# Designing a minibinder for a Steitzviridae coat protein

The target is a coat protein from the Steitzviridae, a family of RNA phages. Its binding site is a sheet of strands bearing charged, polar and aromatic side chains, bordered by loops. The binder is a 63-residue protein with three helices.

Target sequence: MFADPQTITLDGAGGTAKNLVKINQDNYGSEYYLADADGLSEYRLKIRHSKETVKAGANPVDRHNVELTQYVYPTTAVPNGRTRQIYVVLRMEPGDSLTAAEDLFEALPHWLTDANSIKLLGWES

Starting binder: GPPDDPEELSDIDKGEVEYAVDMAEEAEAKGEERMTRLYKGRAEQHGNYDRLRDFVRELRRQQ

A model of the two together, with the target as the first chain:
């Protein structure tokens, strides 16, 4: 069970903590929300589990999704606002190794250091 | 570009399409316009939304 609220800290250690409060819950997921106190953005964290429809000749796949969305409110200069989203999806077969899945799940966030993130934003590959 | 026929998508892309279509329909039912557009946009990386939605529905009828 994930706690309420969920804390997201922008800019890592020493950054600004954002406390997102649960606004929705069903058997497969939850959503957390914050309209930021600065009046400039809102944030949504969505956790969702699903099973992909099994296609002929394919193995079953479970999906574990975590999505963080920021909506930057409109201004005169940017009348539609801006949407930014980052997400991770772990796809795995039911009954596969949970330890292997956890290791893989953690690897990508660890790789997303400041240095690598700056390179990605600079279109390096 | 993406294939005209969604059946030609990779299994990974089919999984993403299924998720994005489901989330778009859920957001639309809740009246969440921005989230609806977001998920439609994610699906549209893989083709025309109406064709992708029909593909997802057909997958489920075959279950």
């Amino acid at each position: 069970m994930f706690a309420d609220p969920q804390t997201i800290t922008l800019d890592g250690a020493g950054g600004t903590a954002k406390n997102l409060v649960k606004i929705n819950q069903d058997n497969y997921g939850s959503e957390y929300y914050l309209a930021d106190a600065d009046g400039l953005s809102e944030y949504r964290l969505k956790i969702r589990h699903s099973k992909e429809t099994v296609k002929a000749g394919a193995n079953p796949v479970d999906r574990h999704n975590v999505e963080l969305t920021q909506y930057v409110y409109p201004t005169t200069a940017v009348p539609n606002g801006r949407t930014r989203q980052i997400y991770v999806v772990l796809r795995m077969e039911p009954g596969d190794s949970l330890t292997a899945a956890e290791d893989l799940f953690e690897a990508l966030p660890h790789w997303l250091t400041d240095a690598n993130s700056i390179k990605l934003l600079g279109w390096e590959s | 570009g993406p294939p005209d026929d969604p059946e030609e998508l990779s299994d990974i892309d089919k999984g993403e399409v299924e998720y994005a279509v489901d989330m778009a329909e859920e957001a639309e039912a809740k009246g969440e316009e921005r989230m609806t557009r977001l998920y439609k946009g994610r699906a549209e990386q893989h083709g025309n939304y109406d064709r992708l939605r029909d593909f997802v529905r057909e997958l489920r009828r075959q279950q």

All structures are modelled, and the effect of each sequence change is inferred from those models rather than measured. Each design is made from, and compared with, the best so far, called the template.

## Helix 1 and the middle of the sheet

What is the predicted net effect of G15Y+Y39D on binding? A net loss. In the template, binder Gly15 lies near target Glu52 and Arg63, while Tyr39 on helix 2 hydrogen-bonds to target Glu67. The variant cannot be placed reliably. Crowding at position 15 or repulsion between Asp39 and Glu67 could be responsible.

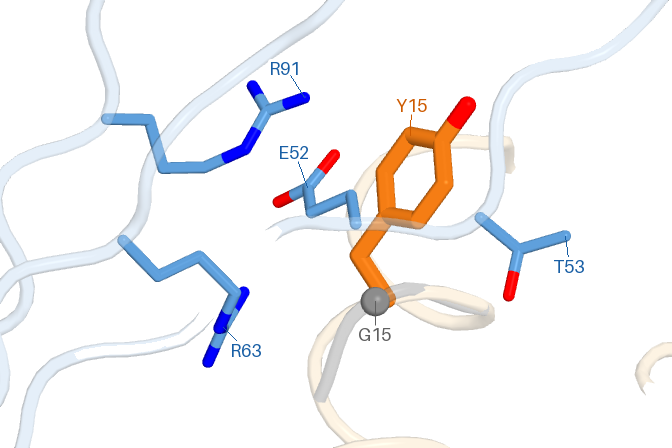
G15Y is shown with target Glu52, Thr53, Arg63 and Arg91, with the old residue gray, the new orange and the target's blue. These views use one predicted model apiece and draw its polar contacts as dashes; the discussion ignores those that don't recur across predictions.

Is the modelled binding of I12V+M23E stronger or weaker? Stronger. Binder position 12 only grazes target Arg91 either way. Met23 rests against target Arg48, whereas Glu23 forms salt bridges with Lys46 and Arg48. That charge pairing is the likelier cause, though the mutations arrive together. This design becomes the template.

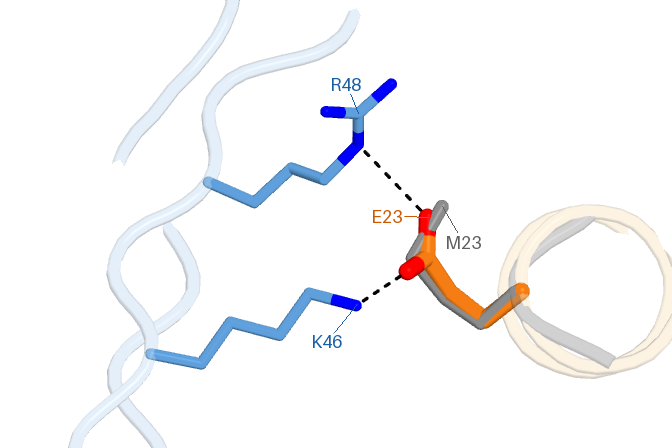
M23E is shown with target Lys46 and Arg48.

Is G15R likely to make the binder stickier? No, it is expected to be far less sticky. The template's Gly15 makes a backbone hydrogen bond to target Arg63, and with arginine no dependable pose emerges. Since the tyrosine design also lost ground, this close approach probably leaves little room for a large side chain.

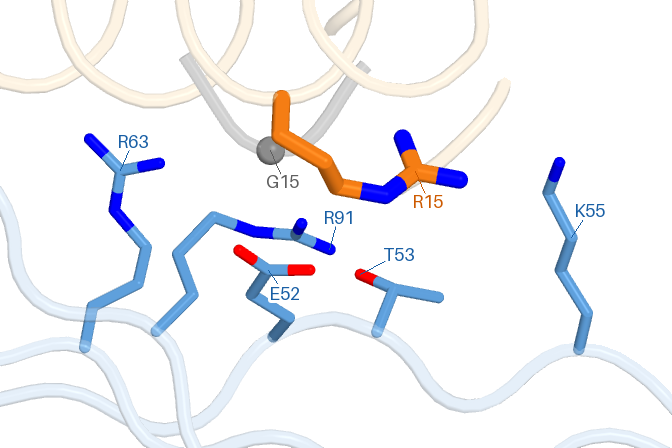
G15R is shown with target Glu52, Thr53, Lys55, Arg63 and Arg91.

Is Y19Q tolerated without loss of predicted affinity? Yes, and predicted affinity even improves. Binder Tyr19 lies across target Arg48, Arg63, Asn65 and Glu67, hydrogen-bonding to Asn65 and Glu67. Gln19 instead bonds to Arg63 and Glu67, plausibly because an amide can both accept and donate. Binder Glu16 also gains a hydrogen bond to target Tyr87. Gln19 joins the template.

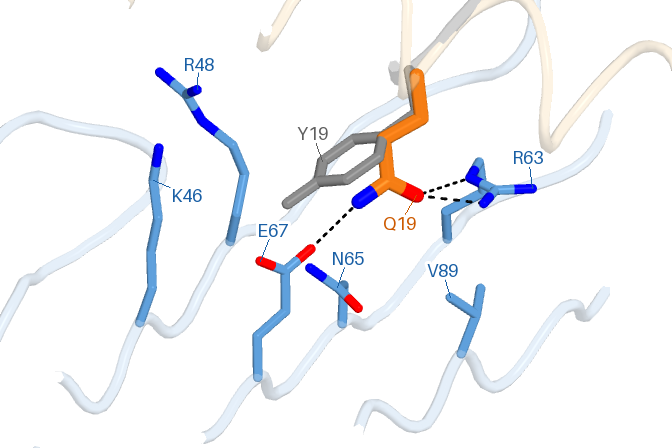
Y19Q is shown with target Lys46, Arg48, Arg63, Asn65, Glu67 and Val89.

## Helix 2 and the surrounding salt bridges

What does Y39Q do to computed binding overall? It brings a large loss. Binder Tyr39 both leans on target Glu67 and hydrogen-bonds to it, while the variant's placement is uncertain. Glutamine can make hydrogen bonds too, so the ring's reach and packing may be what matters.

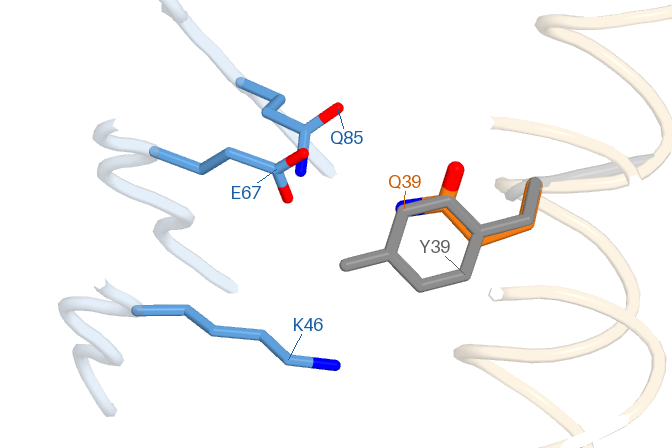
Y39Q is overlaid on the template's pose, with target Lys46, Glu67 and Gln85.

Which word fits the predicted binding of E16R+E32L+R42Y, stronger or weaker? Weaker, by far. In the template, binder Glu16 pairs with target Arg63, Glu32 with Arg44, and Arg42 with Glu67. The mutations reverse or remove these binder charges and leave no trustworthy pose, so the blame cannot be divided.

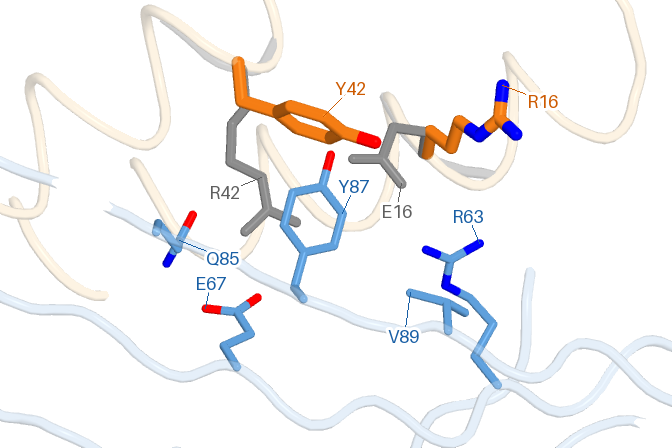
R42Y and E16R are overlaid on the template's pose, with target Arg63, Glu67, Gln85, Tyr87 and Val89.

Should E7L+E26Q+R42M make the binder stickier? No, the prediction is much less sticky. Binder Glu7 forms a salt bridge with target Lys55, Glu26 with Arg48, and Arg42 with Glu67. Neutral replacements cannot keep these pairings, which may be why the model finds no convincing arrangement.

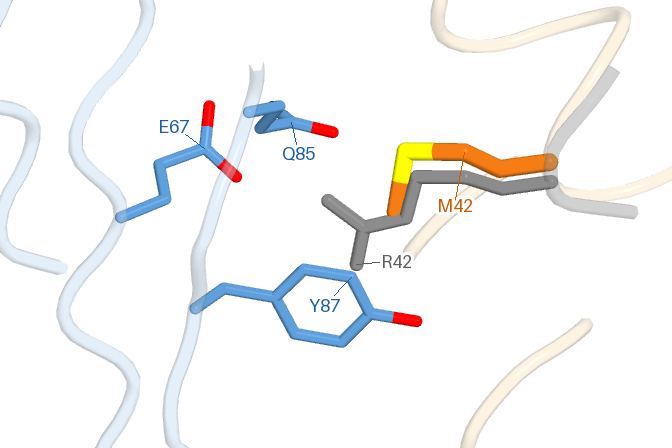
R42M is shown with target Glu67, Gln85 and Tyr87.

## The Arg48 region and the Thr53 loop

Is Q19F+L59M+Q63N tolerated without loss of modelled affinity? Yes, it stays about the same. Binder Phe19 trades glutamine's hydrogen bonds for broader packing on target Arg48, Arg63, Asn65 and Glu67. On helix 3, Met59 touches target Thr53 as leucine does. The binder's terminal Asn63 rests on target Val54 but loses the backbone hydrogen bond there. Gains and losses may cancel, and the template stays.

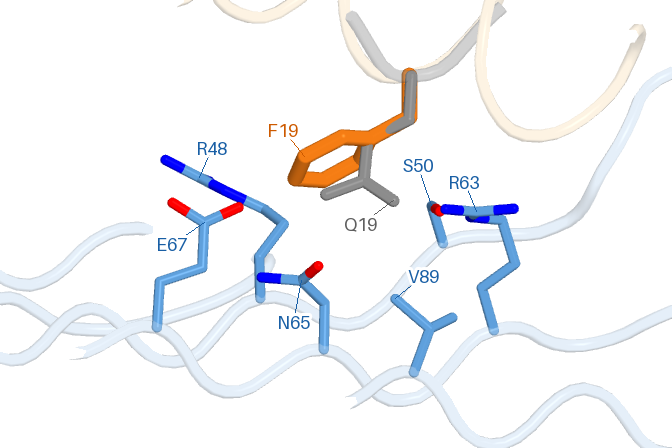
Q19F is shown with target Arg48, Ser50, Arg63, Asn65, Glu67 and Val89.

How does E23L change predicted binding on balance? It gives a net loss. Binder Leu23 still touches target Lys46 and Arg48 but cannot form glutamate's salt bridges, and Gln19 loses its bond to target Glu67. Together with the earlier methionine, this suggests that negative charge suits the spot better than hydrophobic contact alone.

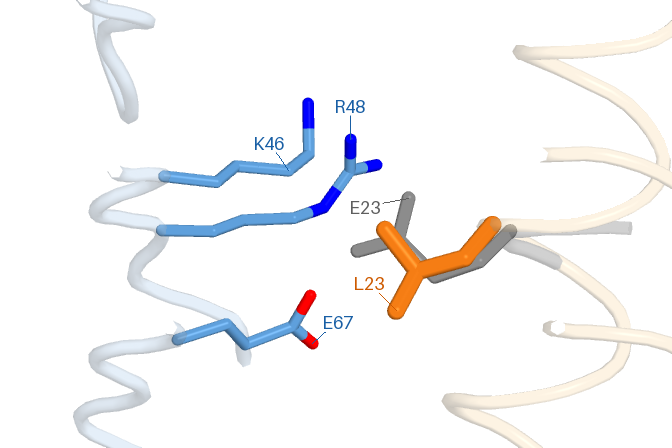
E23L is shown with target Lys46, Arg48 and Glu67.

Is Q19K+L59V expected to bind more strongly or more weakly? Much more weakly, with no reliable pose. Lysine brings positive charge near target Arg48 and Arg63, where binder Gln19 is neutral. Valine shortens the binder side chain that meets target Thr53. Repulsion is plausible, but neither mutation is tested alone.

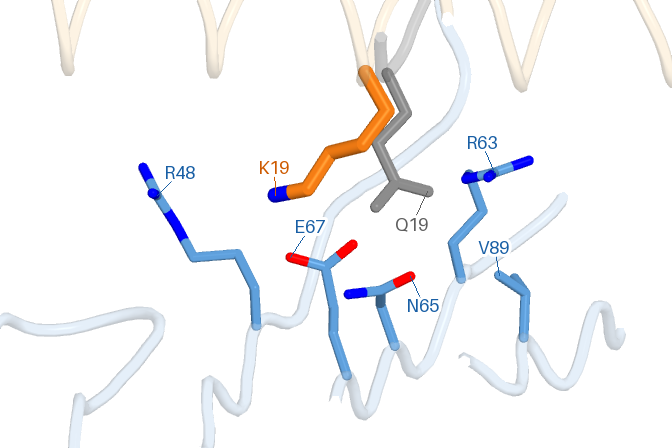
Q19K is shown with target Arg48, Arg63, Asn65, Glu67 and Val89.

Is Q19F+M35E+Q63N likely to make the binder stickier? Yes, likely stickier. Binder Met35 hardly reaches target Thr69, but Glu35 forms a salt bridge with Lys46, hydrogen-bonds to Tyr71 and lies against Arg44, despite nearing the like-charged Glu31. Binder Phe19 replaces hydrogen bonds with packing, Asn63 bonds to target Ala56's backbone, and Tyr39 adds bonds to target Lys46 and Gln85.

Q19F and Q63N brought no gain alongside L59M, which points toward Glu35 without isolating it. All three mutations enter the template.

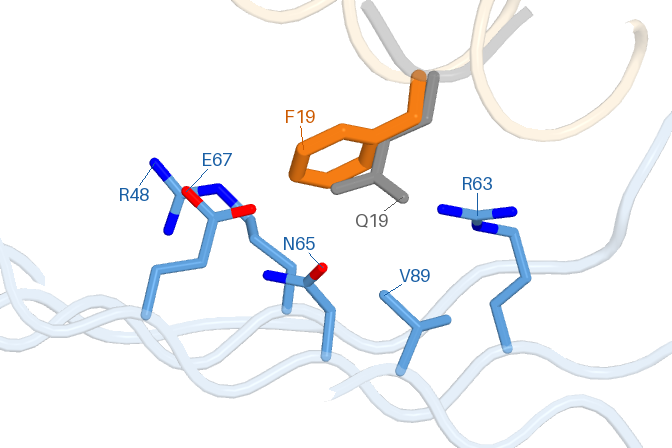
Q19F is shown with target Arg48, Arg63, Asn65, Glu67 and Val89.

## The Gln85 region and the site's edges

Can R42Q+L59R be made without loss of computed affinity? No, it falls steeply. Binder Gln42 keeps arginine's hydrogen bond to target Gln85 but loses the salt bridge to Glu67 and the packing on Tyr87. Binder Arg59 keeps leucine's contact with target Thr53 and adds a bond to its backbone, so position 42 is the likelier cause.

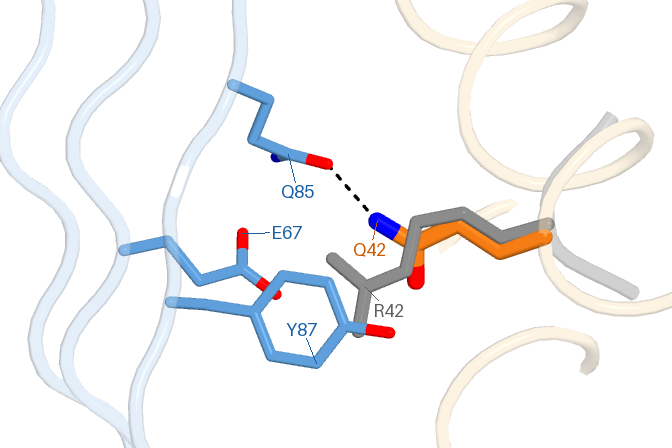
R42Q is shown with target Glu67, Gln85 and Tyr87.

What is the net effect of E18D+R42M on modelled binding? A large loss. Binder Asp18 preserves glutamate's hydrogen bonds to target Thr53. Met42 still lies on target Tyr87 but bonds to neither Glu67 nor Gln85, and binder Glu16 loses its salt bridge to target Arg63. Suspicion again falls on position 42.

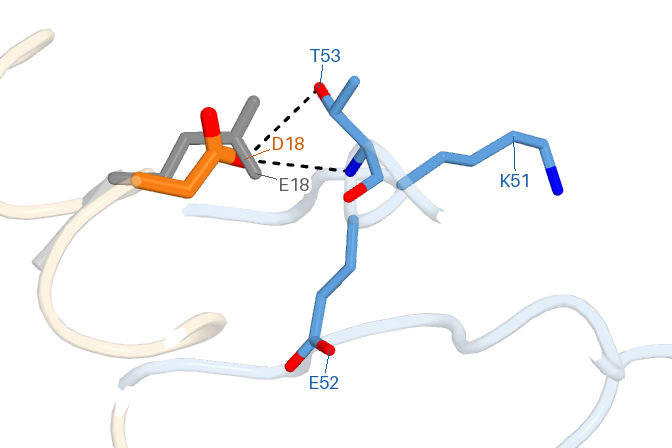
E18D is shown with target Lys51, Glu52 and Thr53.

Does R42H make predicted binding stronger or weaker? Far weaker. Binder His42 retains the contacts with target Gln85 and Tyr87, but is shorter, mostly uncharged and makes no salt bridge to Glu67. Some contacts elsewhere also loosen. This single mutation shows that Arg42 matters in the model, probably through its charge and reach.

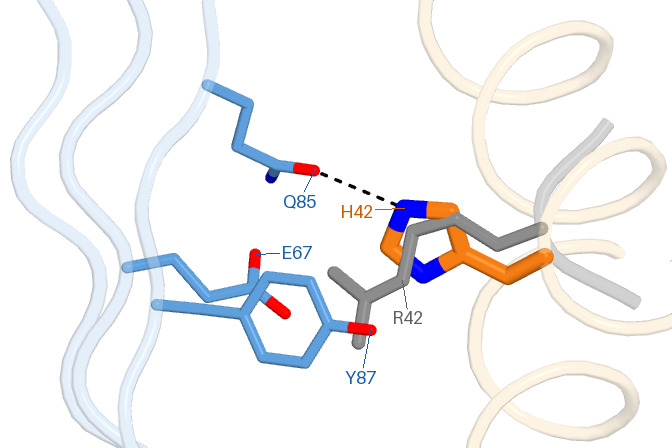
R42H is shown with target Glu67, Gln85 and Tyr87.

Is E16W+E18P expected to make the binder stickier? No, far less sticky, and its position becomes uncertain. Tryptophan cannot reproduce binder Glu16's salt bridge to target Arg63. Proline lacks the side-chain groups to bond with target Thr53 as Glu18 does, and may also distort helix 1.

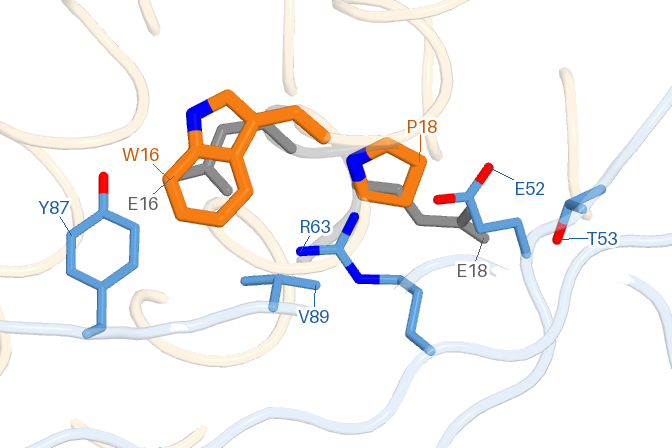
E16W and E18P are overlaid on the template's pose, with target Glu52, Thr53, Arg63, Tyr87 and Val89.

Is L38T tolerated without loss of predicted affinity? No, the drop is large. Binder Leu38 packs against target Gln85, whereas Thr38 hydrogen-bonds to Tyr71. Binder Tyr39 loses its bond to Gln85, and Arg42 comes near the like-charged target Arg63. Leucine may help seat helix 2, and the new bond seems a poor trade.

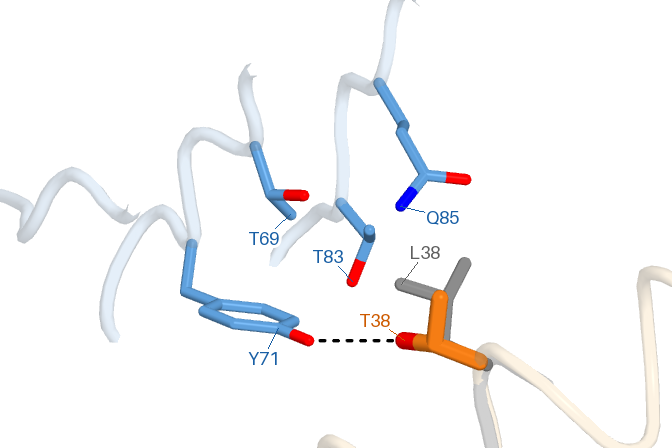
L38T is shown with target Thr69, Tyr71, Thr83 and Gln85.

What is the expected net effect of R34L+R42G on binding? A large loss, with no credible pose. In the template, binder Arg34 pairs with target Glu42 and rests on Tyr71, while binder Arg42 pairs with target Glu67. Both charges go, but losing Arg42 may be enough, leaving Arg34's share unknown.

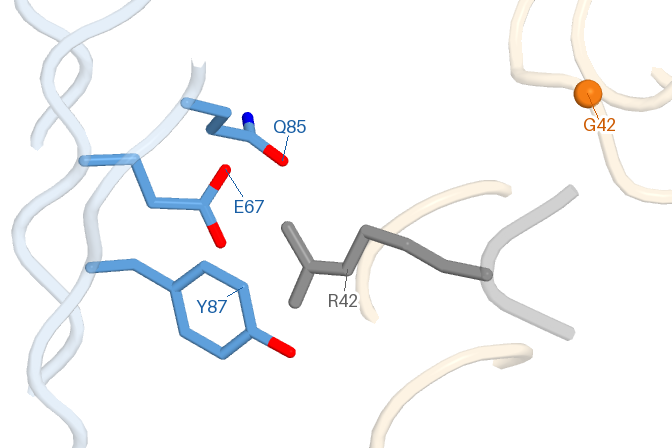
R42G is overlaid on the template's pose, with target Glu67, Gln85 and Tyr87.

## What this target wants

The best design carries I12V+Y19F+M23E+M35E+Q63N. It is predicted to bind far better than the starting binder, and its interface is modelled with confidence.

Final binder: GPPDDPEELSDVDKGEVEFAVDEAEEAEAKGEERETRLYKGRAEQHGNYDRLRDFVRELRRQN

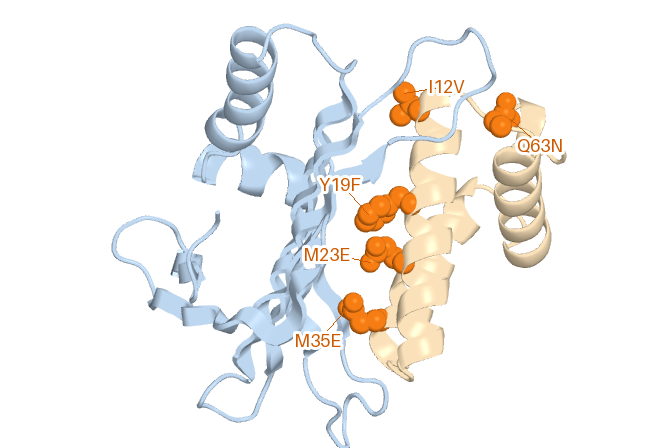
The final complex shows the target in pale blue, the binder in pale orange and the side chains that differ from the start as orange spheres.

The predictions favor a binder that complements the sheet's charges. Binder Glu23 faces target Lys46 and Arg48, with Glu35 probably helping at Lys46, while Arg42 reaches target Glu67. Single mutations also favor keeping the small Gly15, the aromatic Tyr39 and the hydrophobic Leu38. Position 19 accommodates neutral side chains, either glutamine or phenylalanine.

Binder Glu7, Glu16, Glu26, Glu32 and Arg34 supply further salt bridges, and Glu18 holds target Thr53, though none is tested alone. The predictions argue against bulk at position 15, a hydrophobic residue at 23, shorter polar residues at 38 and 39 and, less certainly, positive charge at 16 or 19. Most consistently, they disfavor replacing binder Arg42.